# Nanobody mutations on the β-sheet of dodecin

An arginine stands out on one strand of bacterial dodecin, a positive charge with glutamates for neighbors and a leucine close by. This patch of β-sheet, with part of an adjoining helix, is the site addressed here by a 118-residue nanobody. All structures and outcomes reflect a computer model's view of the interface, and none is a laboratory measurement.

Target sequence: MAVLKVIEVLASSNKSWEQATANAVKEASKTIKNIRSVYVNEQSAVVTGDTVSEFRVNVKITFEVK

Starting nanobody: QVQLQESGGGLVQPGGSLRLSCAASGSISSFYAMGWYRQVPGKERELVATIFSNGFTDFADSARGRFTISRGNAKNTVYLQMNNLKPEDTAVYYCWSELKSRRFVRTWGQGTQVTVSS

Predicted complex (target, then binder):
Amino acid sequence: MAVLKVIEVLASSNKSWEQATANAVKEASKTIKNIRSVYVNEQSAVVTGDTVSEFRVNVKITFEVK
Amino acid sequence: QVQLQESGGGLVQPGGSLRLSCAASGSISSFYAMGWYRQVPGKERELVATIFSNGFTDFADSARGRFTISRGNAKNTVYLQMNNLKPEDTAVYYCWSELKSRRFVRTWGQGTQVTVSS
Repeated sequence: MAVLKVIEVLASSNKSWEQATANAVKEASKTIKNIRSVYVNEQSAVVTGDTVSEFRVNVKITFEVK
Repeated sequence: QVQLQESGGGLVQPGGSLRLSCAASGSISSFYAMGWYRQVPGKERELVATIFSNGFTDFADSARGRFTISRGNAKNTVYLQMNNLKPEDTAVYYCWSELKSRRFVRTWGQGTQVTVSS
């Protein structure tokens, strides 16, 4: 019935890839209504010393346009 | 090669606002991301805010809701608007950039001091 659109979002978190993904959806939701799904294309990280210091995602967010 | 120059730091009372600027110059290709770290002397640098090439932004929990990050018209300048500043925001703020062609290789500015005290 409705048209689905997809956007690519880059996001990060200092806690986890799960939190980075949630951040991407939360930021997208400020301007996009009817978000239906998120697909994780890529997980990567910044390493500082022997510690992962930043968790990064590239995701596709699918939303319904009425 | 990219050079970064910060400005806009200073002394402000609690509850106040400051706007930091970071101008990028030199040989610039497409940015993957630009952003801000801060460092309290004797502590590790802390991520504050990131703006990605497609305009999406992310913030540390300590900054979320109080700070905003944006890019200038030419996309070679990044701004950090800091509102409702608290003493714990006192730090040296470093601008950084990361090119799409060299991911995870960051260029850093020299830093600008922000001091929040009553």

Residues are numbered sequentially along each chain, not by an antibody scheme. Each variant is built on the best design so far and compared with it. Mutations are always in the binder, whose three binding loops are CDR1, CDR2 and CDR3.

## CDR2 beside the target's Ser12

The first mutation, D58N, replaces a CDR2 aspartate that hydrogen-bonds to the target's Ser12 and Asn23. The predicted result is a large gain in binding, and D58N is carried forward. The new asparagine keeps the bond to Ser12 and trades Asn23 for the target's Asn14 and Glu54. Binder Thr50 also bonds to Glu54, and binder Asn54 to the backbone of target Leu10. The framework gives up Tyr37's bond to target Glu54 and Asp61's salt bridge to target Lys15. A neutral amide probably suits this spot because it can donate a hydrogen bond to a glutamate that aspartate would repel.

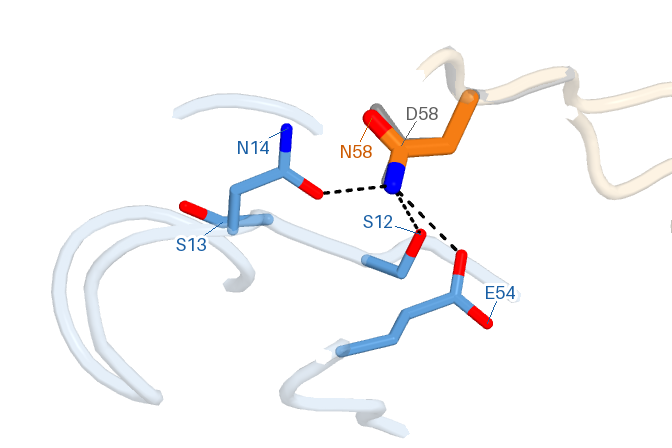
D58N near target Ser12, Asn14 and Glu54, with the old binder laid onto the new pose; the old side chain is gray, the new one orange and the target's residues blue. In every panel, a dashed line is a polar contact in that particular model; the text follows the consensus of the predictions, so the two can differ.

## CDR3 beside the target's Glu42 and Ser44

The next variant combines F31I in CDR1 with R103P and F104H in CDR3. Phe31 has no steady target contact, Arg103 forms a salt bridge with target Glu42, and Phe104 grazes target Ser44. With these mutations, predicted binding weakens sharply. Ile31 and Pro103 make no lasting contact, His104 rests against Ser44, and binder Arg106 meets target Val46 while approaching the like charge of target Arg56. The loss cannot be assigned to any one mutation.

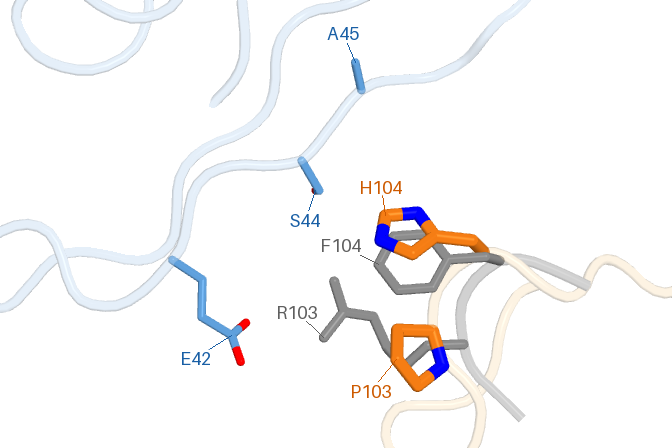
F104H and R103P near target Glu42, Ser44 and Ala45.

F104H is then made alone, replacing the ring that brushes target Ser44. This variant is predicted to bind about as tightly as the best design so far and is not kept. The histidine has no steady contact, which suggests that the phenylalanine contributes little here and that F104H alone does not account for the preceding loss.

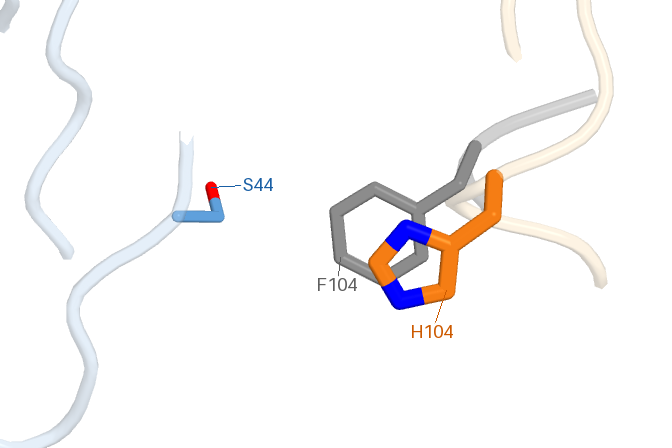
F104H beside target Ser44.

## CDR1 and CDR2 around the target's Leu10

Y32N, F56L and F59I replace three aromatic residues. Tyr32 in CDR1 lies against target Leu10. In CDR2, Phe56 spans the target's Leu10, Ala11 and Ser12 and its helix residues Asn23 and Glu27, while the backbone of Phe59 bonds to target Asn14. The variant's modelled grip is far looser than before. No reliable pose emerges, so new contacts cannot be described. Smaller side chains may cover the strand and helix poorly, though their separate effects are unknown.

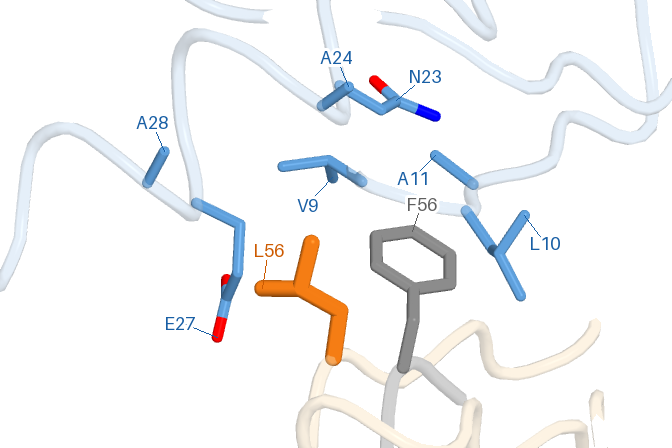
F56L among target Val9, Leu10, Ala11, Asn23 and Glu27.

N58L replaces the CDR2 amide that bonds to target Ser12, Asn14 and Glu54. Its predicted effect on target engagement is a steep reduction, and the model cannot place the binder with confidence. Leucine is similar in size to asparagine, but its side chain forms no hydrogen bonds. Together with the aspartate result, this suggests that the position needs polarity without negative charge.

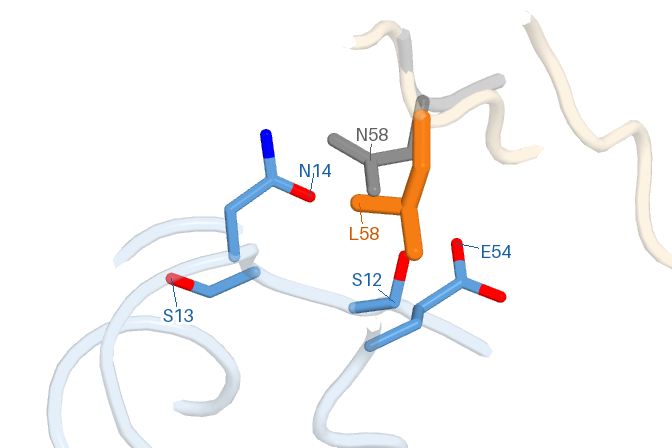
N58L near target Ser12, Asn14 and Glu54, with the variant laid onto the earlier design's pose.

F52Y, N54H and F59M all fall in CDR2. Phe52 contacts target Leu10, Ser12 and Arg56, Asn54 leans on Leu10 and bonds to its backbone, and Phe59 makes its backbone bond to target Asn14. Here the mutations greatly lower predicted binding, leaving no dependable pose. An added hydroxyl at 52 or a ring at 54 could crowd the target's strand, but neither is tested alone.

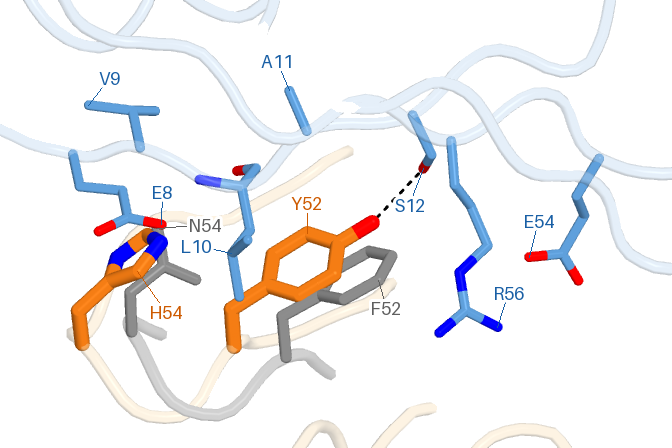
F52Y and N54H near target Leu10, Ala11, Ser12 and Arg56.

## The loops facing the target's Leu10 and Arg56

S53M in CDR2 is combined with W96D and E98Q in CDR3. Ser53 grazes target Leu10, Trp96 grazes target Arg56, and Glu98 forms a salt bridge with that arginine. The computed result is a loss of binding. Met53 settles against Leu10, Asp96 has no steady contact, and Gln98 holds Arg56 by a neutral hydrogen bond. Extra contacts appear, including binder Tyr37 with target Thr48, but they may not make up for the missing charge pair or tryptophan ring.

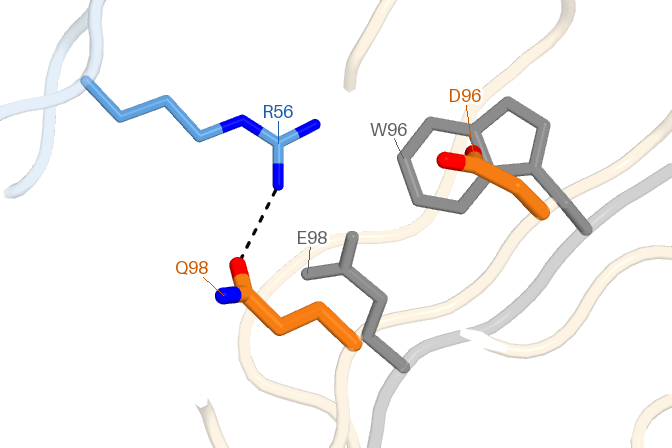
E98Q and W96D beside target Arg56.

F31I, F52Y and V105P change one residue in each loop. Of the old side chains, only Phe52 has steady contacts, with target Leu10, Ser12 and Arg56. With this set, predicted binding falls steeply and the binder's placement becomes uncertain. F52Y now features in two large losses, which casts suspicion on the hydroxyl without isolating it.

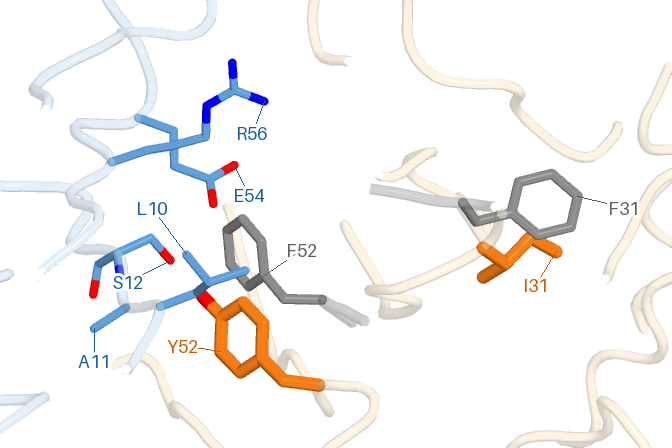
F52Y and F31I, shown with target Leu10, Ser12, Glu54 and Arg56.

Y32F removes only the hydroxyl from the CDR1 ring that rests on target Leu10. The variant is expected to bind far less tightly than the best design so far. Phe32 still touches Leu10, but CDR2 shifts: binder Asn54 loses its bond to the Leu10 backbone, and binder Phe56 leaves target Leu10 and Ala11 and picks up Val9. Tyrosine may help position the neighboring loop, although the contacts reveal no partner for its hydroxyl.

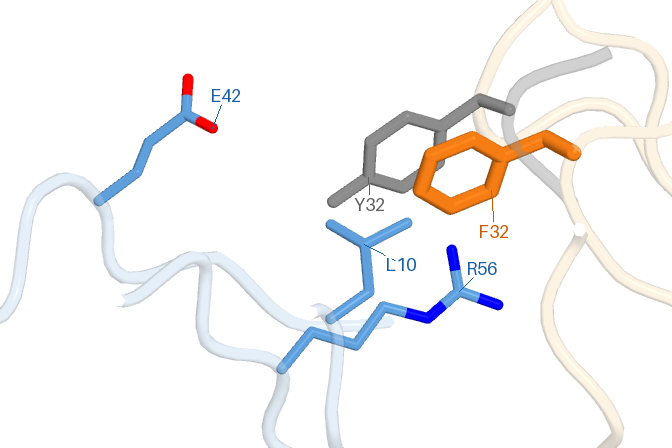
Y32F near target Leu10, Glu42 and Arg56.

S53W, E98D and F104L alter the light contacts of Ser53 with target Leu10 and of Phe104 with target Ser44, along with Glu98's salt bridge to target Arg56. The predicted hold on the target is much looser than before, with no trustworthy pose. Aspartate keeps the charge but may be too short to reach the arginine, and tryptophan may be too bulky beside Leu10. The variant does not separate these possibilities.

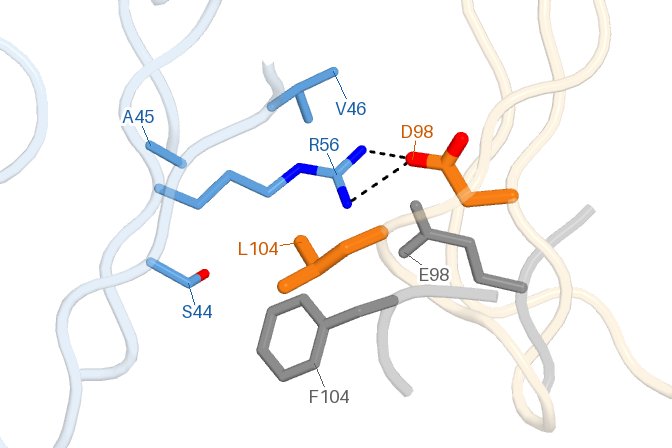
F104L and E98D near target Ser44, Val46 and Arg56.

F31I is next joined by R103K and V105E in CDR3. Arg103 pairs with target Glu42, while Phe31 and Val105 have no steady partners. The modelled effect on engagement is a reduction. Lys103 preserves the salt bridge, and Ile31 and Glu105 stay clear of the target, so the contacts do not explain the loss.

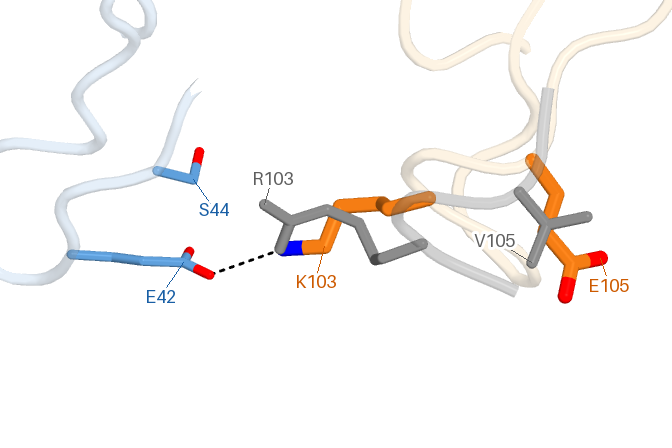
R103K and V105E, shown with target Glu42 and Ser44.

Y32L and A33P in CDR1 accompany N54S in CDR2. Tyr32 and Asn54 both touch target Leu10, the asparagine also bonding to its backbone, and Ala33 just reaches target Arg56. Here predicted binding drops sharply, and the model finds no convincing placement. Two contacts with Leu10 are altered at once and proline may reshape CDR1, so any of the three could be responsible.

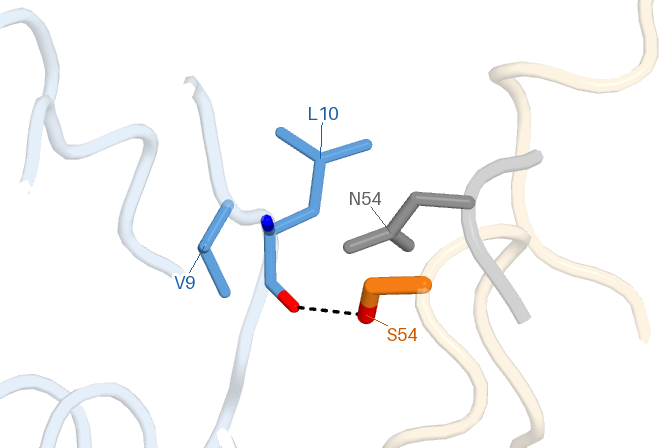
N54S beside target Val9 and Leu10.

## The CDR3 tip and the flanks of the site

R103P, F104H and V105P rewrite consecutive CDR3 residues. Arg103 holds the salt bridge to target Glu42, Phe104 skims target Ser44, and Val105 has no steady contact. The prediction is a gain in binding, and all three mutations are carried forward. Neither proline has a steady contact, and His104 only brushes Glu42. Binder Arg102 now lies against Glu42 and forms a salt bridge with it, while binder Leu47 reaches target Val46 and binder Phe52 reaches target Ala11.

The prolines may restrict the loop to a shape that presents Arg102 well. The earlier variant containing R103P and F104H differs from this one in having F31I and lacking V105P, and either difference could explain its opposite outcome.

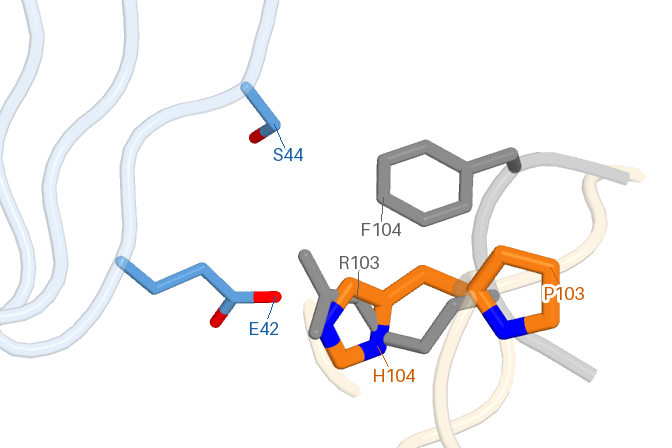
F104H and R103P near target Glu42 and Ser44.

F59W enlarges a CDR2 residue that meets the target only through a backbone bond to Asn14. With F59W, predicted binding weakens. That bond survives and binder Asn58 regains a bond to target Ser12, but binder Leu47 loses target Val46 and Glu54, and binder Phe56 loses target Leu10. The larger ring probably acts indirectly, by disturbing its neighbors within the nanobody.

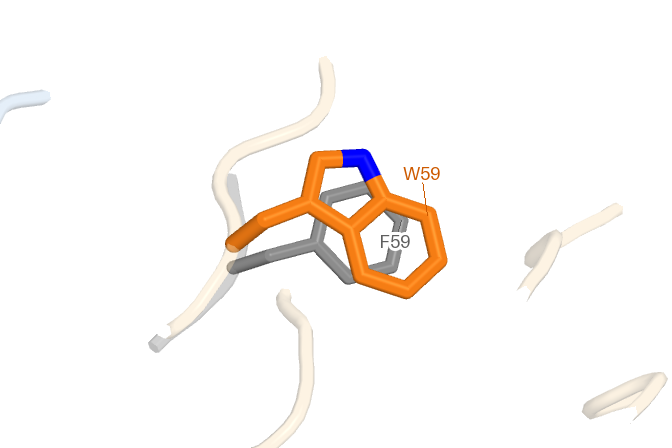
F59W, with no target residue close enough to be drawn.

Y32D puts a short acid in place of the CDR1 ring on target Leu10. This variant is predicted to bind much less tightly than the best design so far. Asp32 still touches Leu10 and binder His104 moves closer to target Glu42, but binder Phe56 loses Leu10 and binder Leu47 loses target Val46. A carboxylate is a poor match for leucine. Since phenylalanine also fares badly, the position seems to need both ring and hydroxyl.

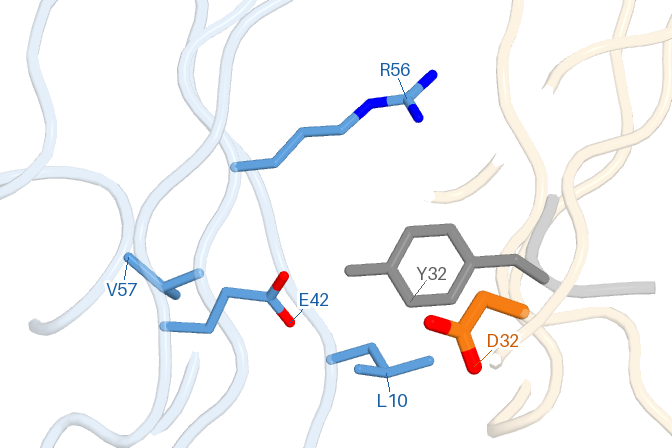
Y32D near target Leu10, Glu42 and Arg56.

W96Y changes the CDR3 ring that lightly touches target Arg56. The variant's computed grip is looser than before. Tyr96 gains a hydrogen bond to Arg56, and binder Asn58 one to target Ser12. However, binder Leu47 and Thr50 no longer sit snugly against target Glu54, and Leu47 also loses target Val46. Tryptophan's bulk may support the surrounding fit in a way that an added hydrogen bond cannot replace.

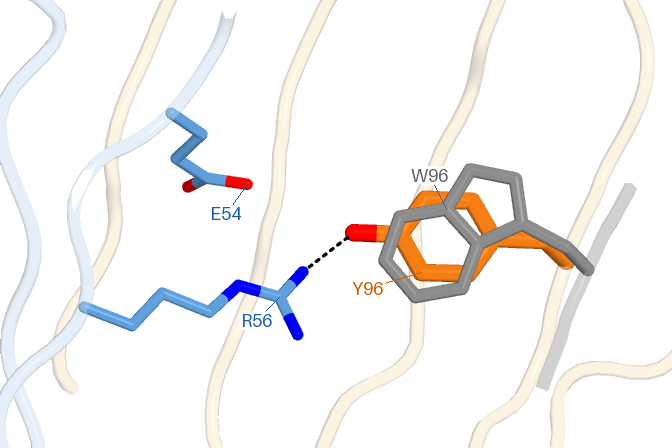
W96Y near target Glu54 and Arg56.

## The center of the sheet and its edges

T50Q and F52L in CDR2 come with R102K in CDR3. Thr50 bonds to target Glu54, Phe52 covers target Leu10, Ala11, Ser12 and Arg56, and Arg102 pairs with target Glu42. Predicted engagement is greatly reduced, and no pose can be assigned with confidence. Each replacement keeps the broad chemical class but changes shape or reach, which suggests a close fit at one or more of these positions.

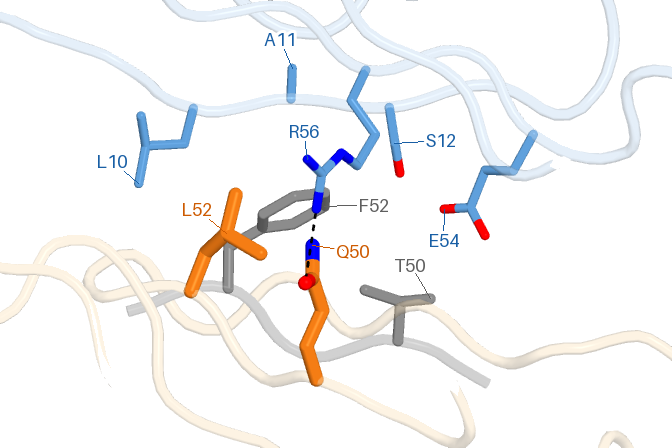
F52L and T50Q near target Leu10, Ser12, Glu54 and Arg56.

F31I is combined with K100H and H104F in CDR3. Phe31 and Lys100 have no steady contacts, and His104 grazes target Glu42. Here the mutations lower predicted binding substantially. Ile31 remains out of contact, His100 brushes the target's own Asn58, and Phe104 grazes Glu42. Binder Arg102 fits less closely against Glu42, and binder Arg106 and Phe52 lose target Val46 and Ala11, respectively. Every variant containing F31I loses ground, so Phe31 may support CDR1 from within, but it is never changed alone.

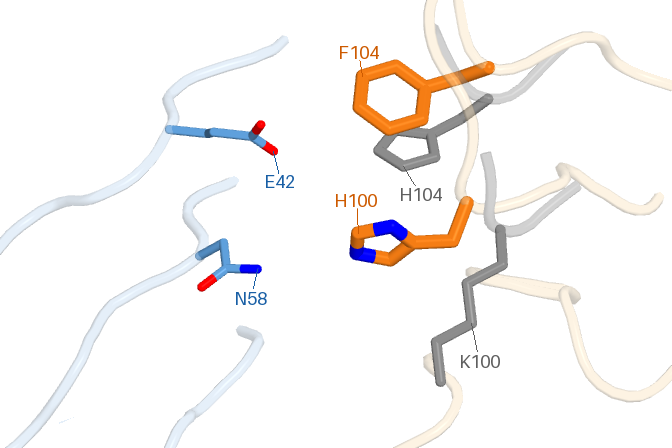
H104F and K100H near target Glu42 and Asn58.

N54D adds a charge to the CDR2 residue that leans on target Leu10 and bonds to its backbone. The prediction is essentially no change in binding, and the mutation is not kept. Asp54 makes the same contacts, probably because it matches asparagine in shape and can also accept a hydrogen bond from the backbone.

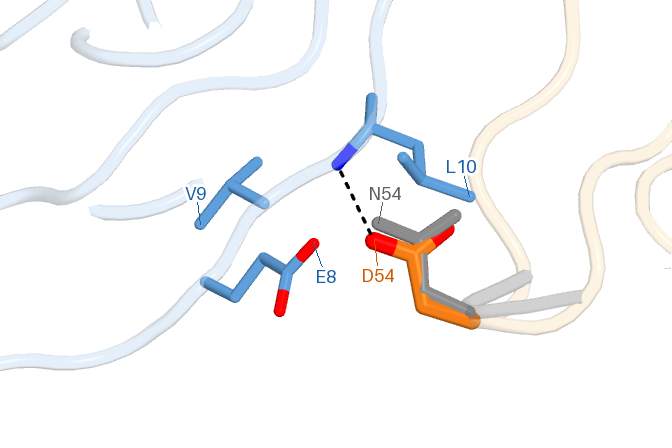
N54D beside target Glu8, Val9 and Leu10.

## What the site favors

The best design overall carries D58N, R103P, F104H and V105P. It is predicted to bind far better than the starting nanobody, and its modelled interface is moderately confident.

Final sequence: QVQLQESGGGLVQPGGSLRLSCAASGSISSFYAMGWYRQVPGKERELVATIFSNGFTNFADSARGRFTISRGNAKNTVYLQMNNLKPEDTAVYYCWSELKSRPHPRTWGQGTQVTVSS

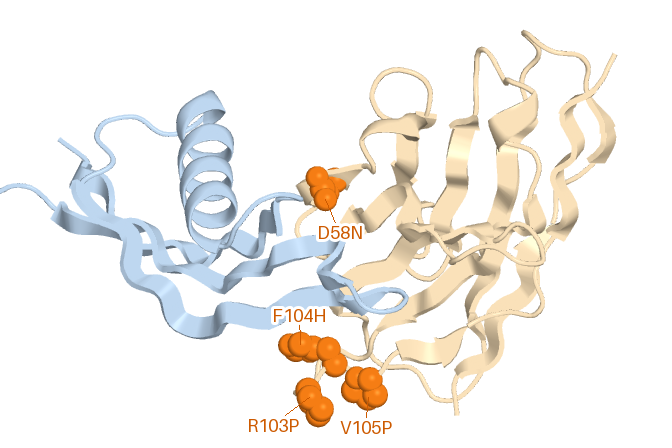
The whole final complex, with the target pale blue, the binder pale orange and the side chains that differ from the start as orange spheres.

The predictions favor a neutral hydrogen-bonding side chain at binder position 58, facing target Asn14 and Glu54, with Thr50 also bonding to that glutamate. Asparagine does far better there than aspartate or leucine. Around target Leu10 they favor aromatic cover from binder Tyr32, Phe52 and Phe56. The evidence is direct for Tyr32, whereas the two phenylalanines are changed only in combinations. Binder position 54 accepts asparagine or aspartate against the Leu10 backbone.

In the best design, opposite charges meet on the other side of the site: binder Glu98 with target Arg56, and binder Arg102 with target Glu42. Neither pair is tested in isolation. Binder Leu47 and Arg106 cover target Val46, and the Pro103–His104–Pro105 segment is favored as a unit, probably for the shape it gives CDR3.

The predictions argue against an acid or a nonpolar side chain at binder position 58, and against replacing Tyr32, enlarging Phe59 or shrinking Trp96. They also suggest caution with Phe31, since a residue with little or no target contact may still hold the interface in shape.